# Designing a minibinder for UPF0301 protein Dole_1574

The target was the bacterial UPF0301 protein Dole_1574.

Target sequence: MELRGEFLIAMPMLTDPNFRQTVVCICEHSADGALGLIVNRIYPALTAKDIFEELKMKYVPETGPLPVYNGGPVHTGDLFVLHEPPFGWEGCRPIRPDLALTNTKDLLAAIAEGQGPRRFLILLGYAGWGPDQLEAEVLENSWLTVPVDQRVIFDTPVARRWADAMKLMNIPDPAFLSGISGSA

Starting binder: QEFDVVRIDNRVILDAMRRAGLSPEEIEYYERMLSSGRASLAGASEEEADAIYRAYLRRAARASRQQ

Structure prediction before any mutation:
Amino acid sequence: MELRGEFLIAMPMLTDPNFRQTVVCICEHSADGALGLIVNRIYPALTAKDIFEELKMKYVPETGPLPVYNGGPVHTGDLFVLHEPPFGWEGCRPIRPDLALTNTKDLLAAIAEGQGPRRFLILLGYAGWGPDQLEAEVLENSWLTVPVDQRVIFDTPVARRWADAMKLMNIPDPAFLSGISGSA
Amino acid sequence: QEFDVVRIDNRVILDAMRRAGLSPEEIEYYERMLSSGRASLAGASEEEADAIYRAYLRRAARASRQQ
């Protein structure tokens, strides 16, 4: 099972406060585990301006108001950028041909000065799984999986991303999902 | 790995919320969430999640050297 470049869509019965009604973009998945970013939770009040000023990074007025996403509960001070081309940034890891993950200062500085990729999210923290754990969670029907659709990440309003990701599943009746698992 | 990665203190998050006037209850919720240490539903330890992050950094470094 290889889920890099897939969404995880929290099943309706999932109640863990860290993950209920989330859409997760899987950025890495290997024998070592998985790394994913929640793409439908924004920190209230926090903007890129707060990050740029903490880092003493020059920024233009247009980039200060950019939202900052709560990417997951692990290392909540670690910054990631989920972005479209270009991919020439230090440590940039493609997820799909037109989507990559970068966590380095060169990209963030370019964003701050208005020279970043055309579309991107700035996120703090990530979701992480150890060996075999994501696979077990999928088999237990905690998550549905579907290939990433970048319109959900960049075009859909944040509050609608979970519902729109569910539509990618091509399931006739979402209520069906609550009855499809056996015992978990 | 010797990347110039970006990291901030969690206080930056909480201070922004205080400046915006979020209630003490909302701020307490985020304080607990930011300190929880749970990585996934299955309860992967922070150490296990850190291992996949370090593996990610190693793979990114190899890709950069091949450019």

All structures and outcomes below were computed rather than measured, with each effect inferred by comparing predicted interfaces.

## The binder's helices and central loop

The variant E2Q/L34R/A49L left computed binding about level, and the starting design remained the current lead. In the binder's third helix, L49 kept alanine's contact with target V74 and added G128 and a backbone hydrogen bond to Y126. However, binder M17, S40 and L41 each lost a contact, perhaps offsetting the gain. R34 lay against target T76 as leucine had, and position 2 stayed unengaged.

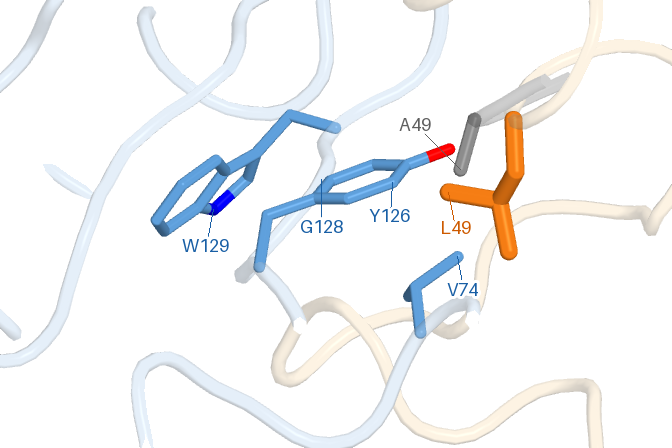
A49L beside target V74, Y126, G128 and W129, with the old side chain gray, the new one orange and the target blue. These views use one predicted model apiece and draw its polar contacts as dashes; the description keeps to bonds found in a majority of the models.

R7N/I13L came out behind in the prediction. Binder R7 had formed a salt bridge with target D78, whereas neutral asparagine offered hydrogen bonds to D78 and the G77 backbone. In the first helix, L13 retained target Y43 and L46 but missed L124. Either the lost charge pair or leucine's different branching could have been responsible.

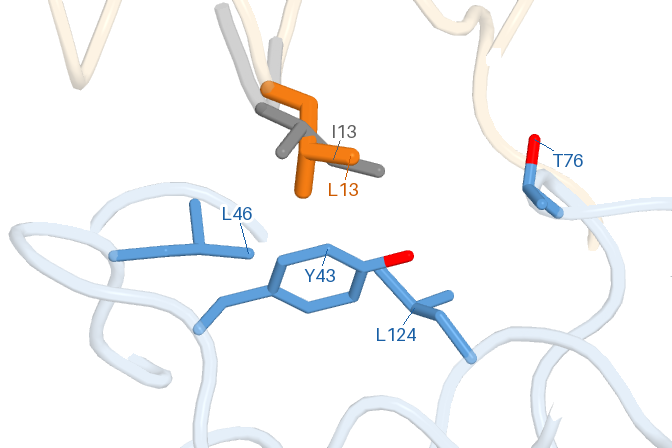
I13L with target Y43, L46, T76 and L124.

With V5I/M33Q/L41P/A42S, computed binding went up, and this variant became the current lead. In the central loop, P41 gave up target D16 but kept L14, F19, E137 and W143; its ring may have stiffened the loop while covering this largely hydrophobic patch. S42 added a side-chain hydrogen bond to target E137 alongside the existing backbone one. I5 settled against target N103, while Q33 lost methionine's contact with Y43. No single substitution could be credited.

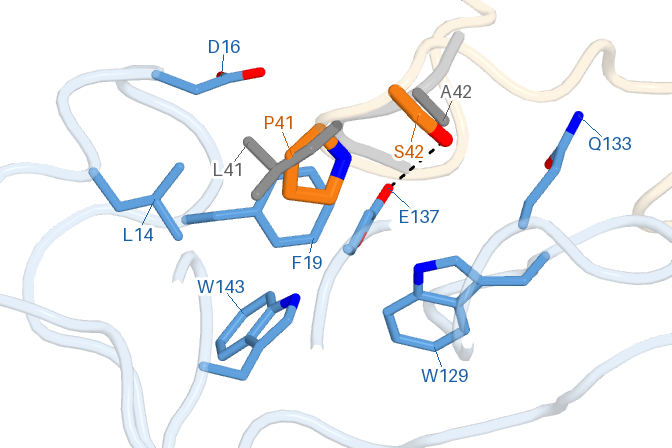
L41P and A42S among target L14, D16, F19, W129, Q133, E137 and W143.

## The third helix and its neighbours

R38H/I52R/A63F fell behind the current lead in the prediction. Binder I52 had nestled against target E28 and the stretch from D32 to L35, but arginine retained only D32. Despite the nearby acids, this site seemed to suit a compact hydrocarbon. H38 replaced the salt bridge to target D16 with a hydrogen bond, and F63 gained contact with P94.

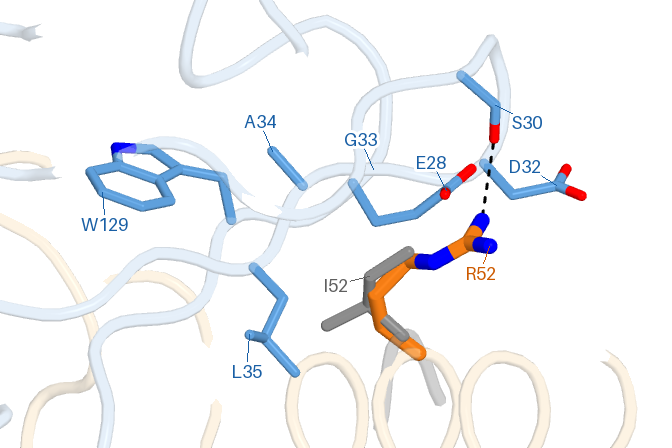
I52R near target E28, S30, D32, G33, A34, L35 and W129.

Computed binding dropped sharply for R38Y/A44L/E46A/Y53H. Binder Y53 had rested against target L35, F80 and Y126. The smaller histidine hydrogen-bonded to D78 and Y126 but left L35 and F80, suggesting that polar bonds were poor compensation for hydrophobic cover. Y38 also surrendered the salt bridge to target D16, though it touched more residues. L44 added target G128 to W129, and A46 lost only marginal contacts.

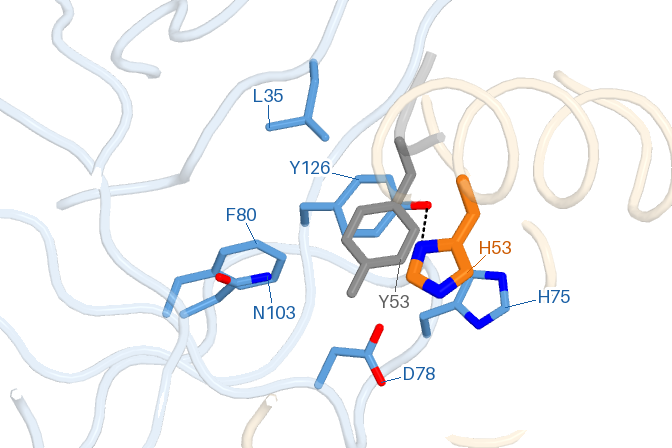
Y53H with target L35, H75, D78, F80, N103 and Y126.

D4E/P41A/Y56F/R59E also lowered computed binding. Binder R59 had paired with target E28 and D32 and hydrogen-bonded to S30. Glutamate lost these links and brought negative charge toward an acidic patch. F56 no longer reached target F80 or N103, and A41 retained only L14 of proline's partners. E4 preserved the backbone bond to target K105, so the other three substitutions were likelier causes.

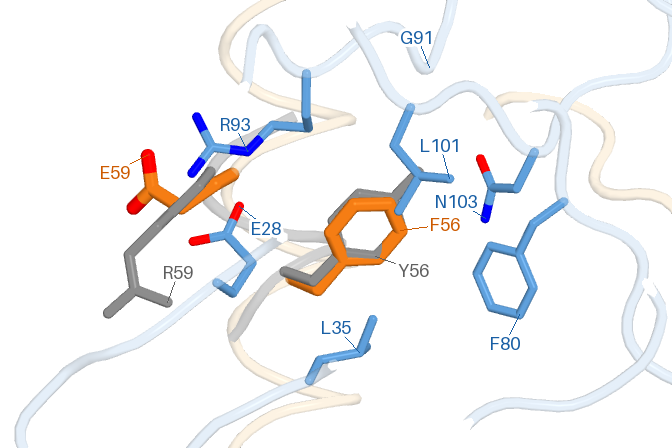
Y56F and R59E near target E28, L35, F80, G91, R93, L101 and N103.

## The N-terminal segment and central loop

The prediction placed I8V/S40V behind the current lead. V8 kept all of isoleucine's partners, including target I51, L55 and L124, and V40 still touched W129. The clearest loss was next door, where binder A39 no longer bonded to the backbone of target G128. A branched valine at position 40 may have distorted the loop, although a looser fit at position 8 was also possible.

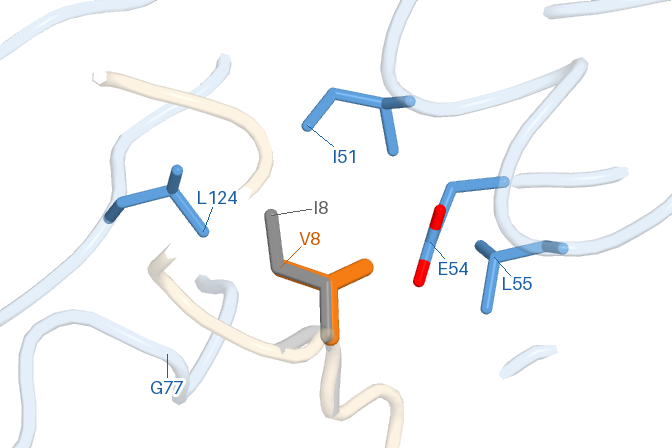
I8V among target I51, E54, L55, G77 and L124.

Computed binding went down with S40G/S42A/E46H. G40 lost target W129, A42 lost the hydrogen bonds to E137, and H46 found no stable partner. Binder R38 and A39 also lost their links to target D16 and G128. Flexible glycine and the missing hydroxyls may together have loosened the loop.

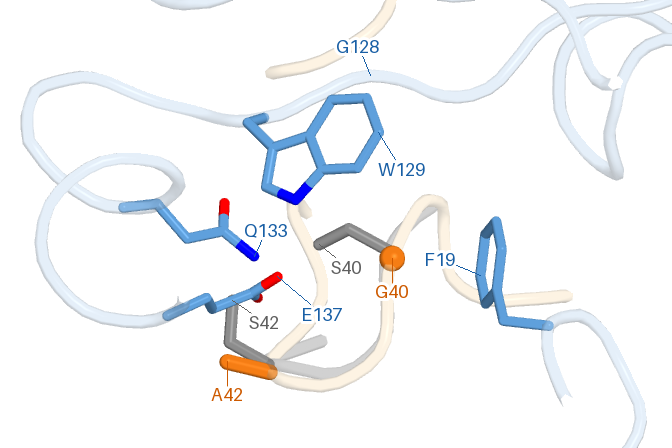
S40G and S42A with target F19, G128, W129, Q133 and E137.

## Side-chain shape along the interface

A39S/A44Y/I52H/Q67F trailed in the prediction. S39 added a hydrogen bond to target G128, and Y44 extended from W129 to G130 and Q133, while F67 made no lasting contact. Histidine at position 52, however, only grazed target D32 and P131. As with arginine, the loss of isoleucine's close fit was a plausible cause.

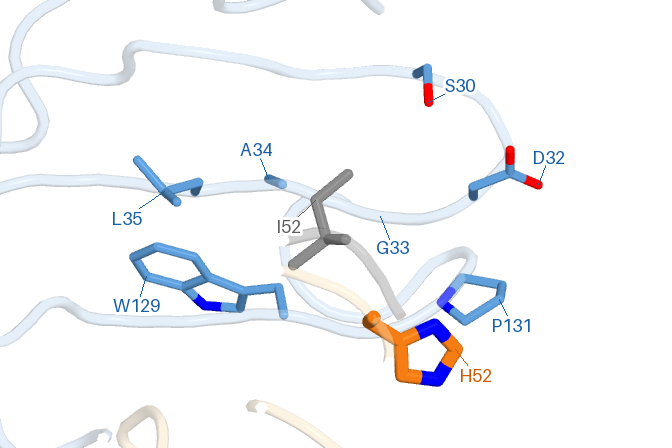
I52H near target S30, D32, G33, A34, L35, W129 and P131.

F3V/V6L made no appreciable difference to computed binding and was not kept. V3 lost phenylalanine's contacts with target E90, G91 and T104. L6 preserved valine's packing and its backbone bond to target L79, though not the one to N103. Binder D4 also lost its backbone bond to target K105. These N-terminal contacts appeared dispensable, or were offset by new hydrogen bonds from binder S40 and Y56.

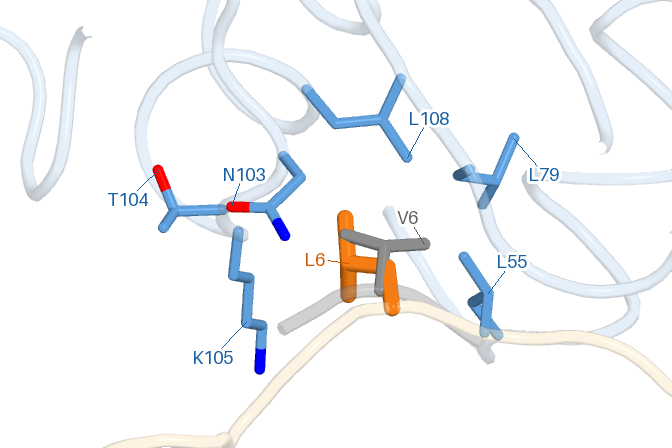
V6L with target L55, L79, N103, T104, K105 and L108.

F3K/L34K reduced computed binding. K3 lost the same contacts as V3 had, and K34, in the second helix, only brushed target P73 and T76. Since valine at 3 and arginine at 34 had appeared in neutral variants, neither losing F3 nor charging position 34 was a sufficient explanation. Weaker contact with T76 may have contributed.

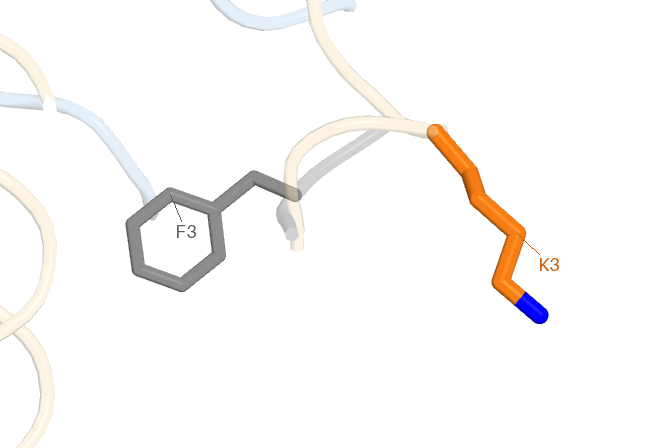
F3K, with the old binder laid onto the new pose and no target residue close enough to draw.

I52L/R59S/S64M came out behind in the prediction. Even leucine, an isomer of isoleucine, lost target E28 and L35 at position 52. The short S59 could not reach target E28 or D32, so both salt bridges disappeared. M64 gained contact with target W89 and E90, evidently too little to compensate.

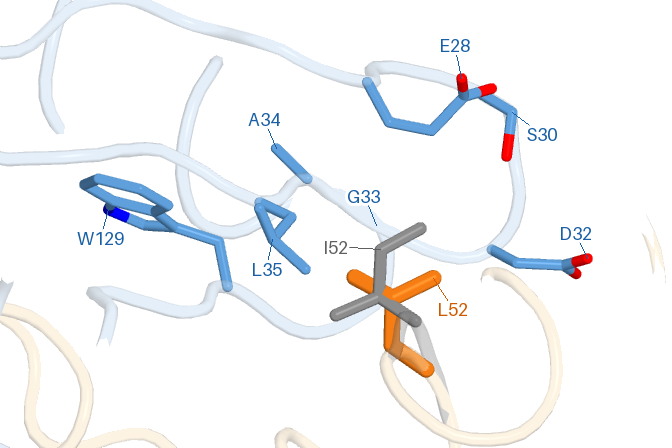
I52L beside target E28, S30, D32, G33, A34, L35 and W129.

## The edges of the interface

N10A/L34F/S64W came out ahead in the prediction and became the current lead. F34 kept target T76 and added Y43. Near the binder's C-terminus, W64 spread over target G88, W89 and E90, where serine had made only glancing contact. A10 exchanged hydrogen bonds to target T76 and G77 for simple contact with T76. The two aromatic rings probably buried more surface, but their contributions were not separated.

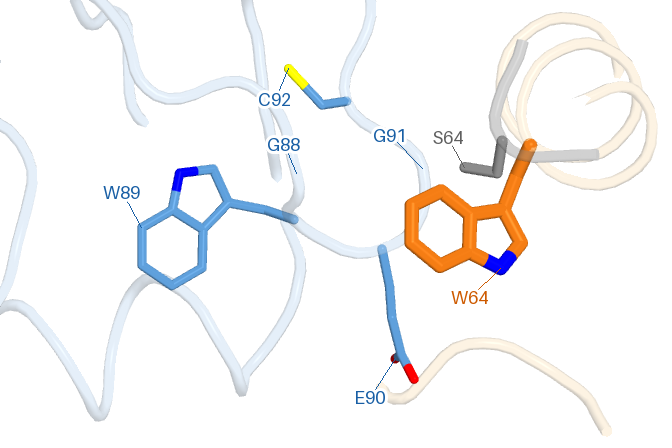
S64W with target G88, W89, E90, G91 and C92.

Computed binding held steady with E46N/E48Q, leaving the current lead in place. N46 lost the backbone bond to target H75, and Q48 traded a hydrogen bond to Q133 for contact with G130. Neither glutamate had formed a salt bridge, which may explain why their charges seemed expendable.

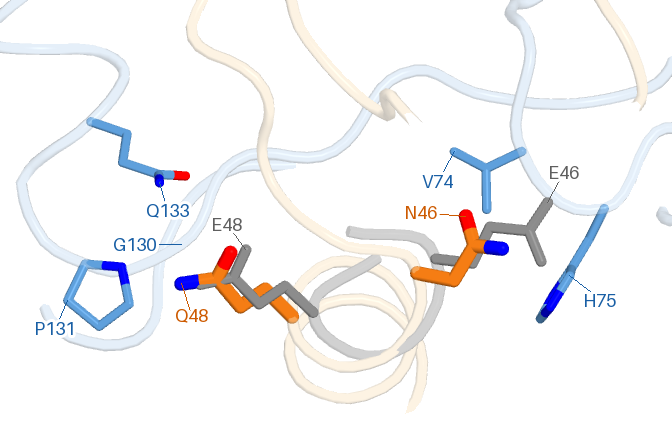
E46N and E48Q near target V74, H75, G130, P131 and Q133.

## The second helix and adjoining loop

D4Y/F34R/S36A/P41T fell far behind in the prediction. R34 lost target Y43, and binder I13 and L22 lost target L46 and P44, suggesting a wider shift of the first two helices. T41 kept target L14, F19 and W143 and hydrogen-bonded to E137, but lacked proline's rigidity. Y4 retained only the backbone bond to target K105, and A36 changed little. Arginine at 34 had been tolerated in place of leucine, so it could not simply be blamed for the large drop.

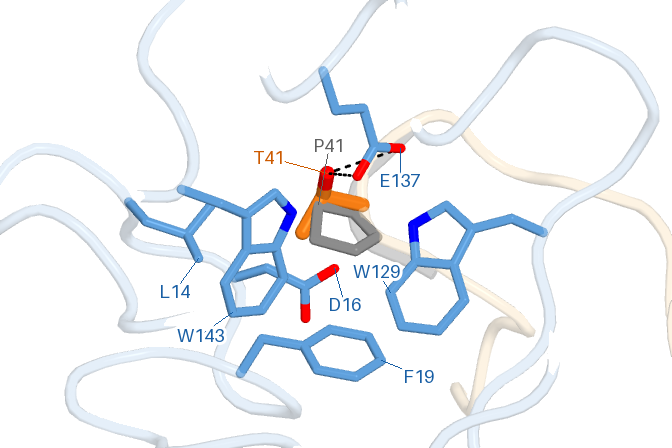
P41T among target L14, D16, F19, W129, E137 and W143.

Y30R/A39V likewise caused a large fall in computed binding. Binder Y30 had lain against target Y43 and P44, whereas arginine made no stable contact. Binder I13, M17 and L22 lost contacts in the same region, suggesting that the tyrosine supported a hydrophobic cluster. V39 kept the backbone bond to target G128 but no longer packed against it, and may have shared the blame.

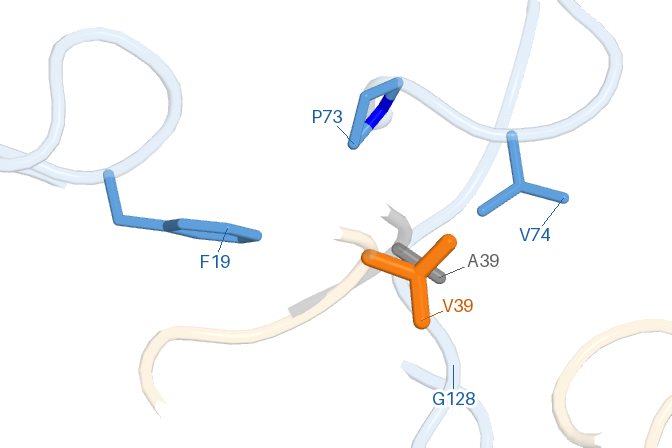
A39V with target F19, P73, V74 and G128.

## The C-terminal end of the third helix

L57R/A63L raised computed binding and became the current lead. The substituted residues' contacts did not explain why: R57 had no stable partner, and L63 only skimmed target R93 and P94. Elsewhere, binder D4 gained a salt bridge to target K105 and P41 reached W129, so the effect may have been indirect.

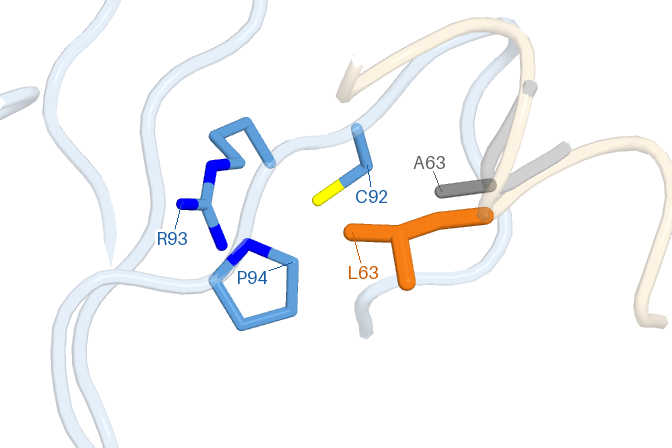
A63L near target C92, R93 and P94.

## What this target wants from a binder

The best design combined V5I/M33Q/L41P/A42S, N10A/L34F/S64W and L57R/A63L. It came out far ahead of the start, with a confidently predicted interface.

Final binder: QEFDIVRIDARVILDAMRRAGLSPEEIEYYERQFSSGRASPSGASEEEADAIYRAYRRRAARLWRQQ

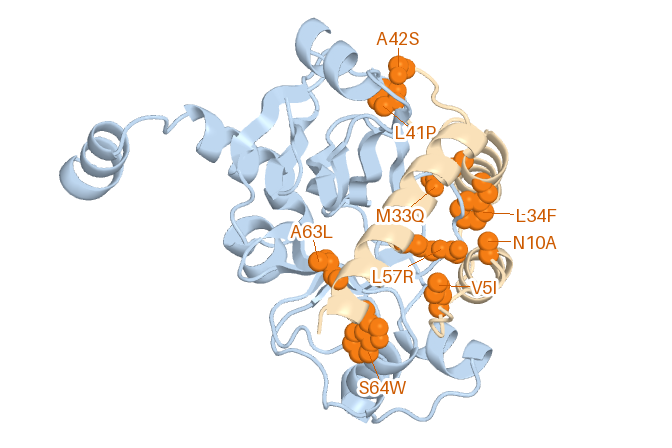
The final complex, with the target pale blue, the binder pale orange and side chains that differ from the start as orange spheres.

The predictions favored hydrophobic side chains of particular shapes, although every inference came from grouped substitutions. Binder I8 and I13 met the surface around target L124, while aromatic Y30 and F34 covered Y43. In the third helix, I52 fitted against target D32 to L35, Y53 and Y56 covered L35 and F80, and W64 reached W89.

In the central loop, the favored pattern was small residues at 39 and 40 beside target G128 and W129, proline at 41 against L14, F19 and W143, and serine at 42 bonding to E137. Binder R7 and R38 supplied positive charge opposite target D78 and D16. Keeping R59 was also favored, although its salt bridges were absent from the final model.

The predictions argued against replacing I52, even with leucine, against putting polar or charged residues in place of Y30 or Y53, and against valine or glycine at position 40. Binder positions 2, 46 and 48 appeared more forgiving.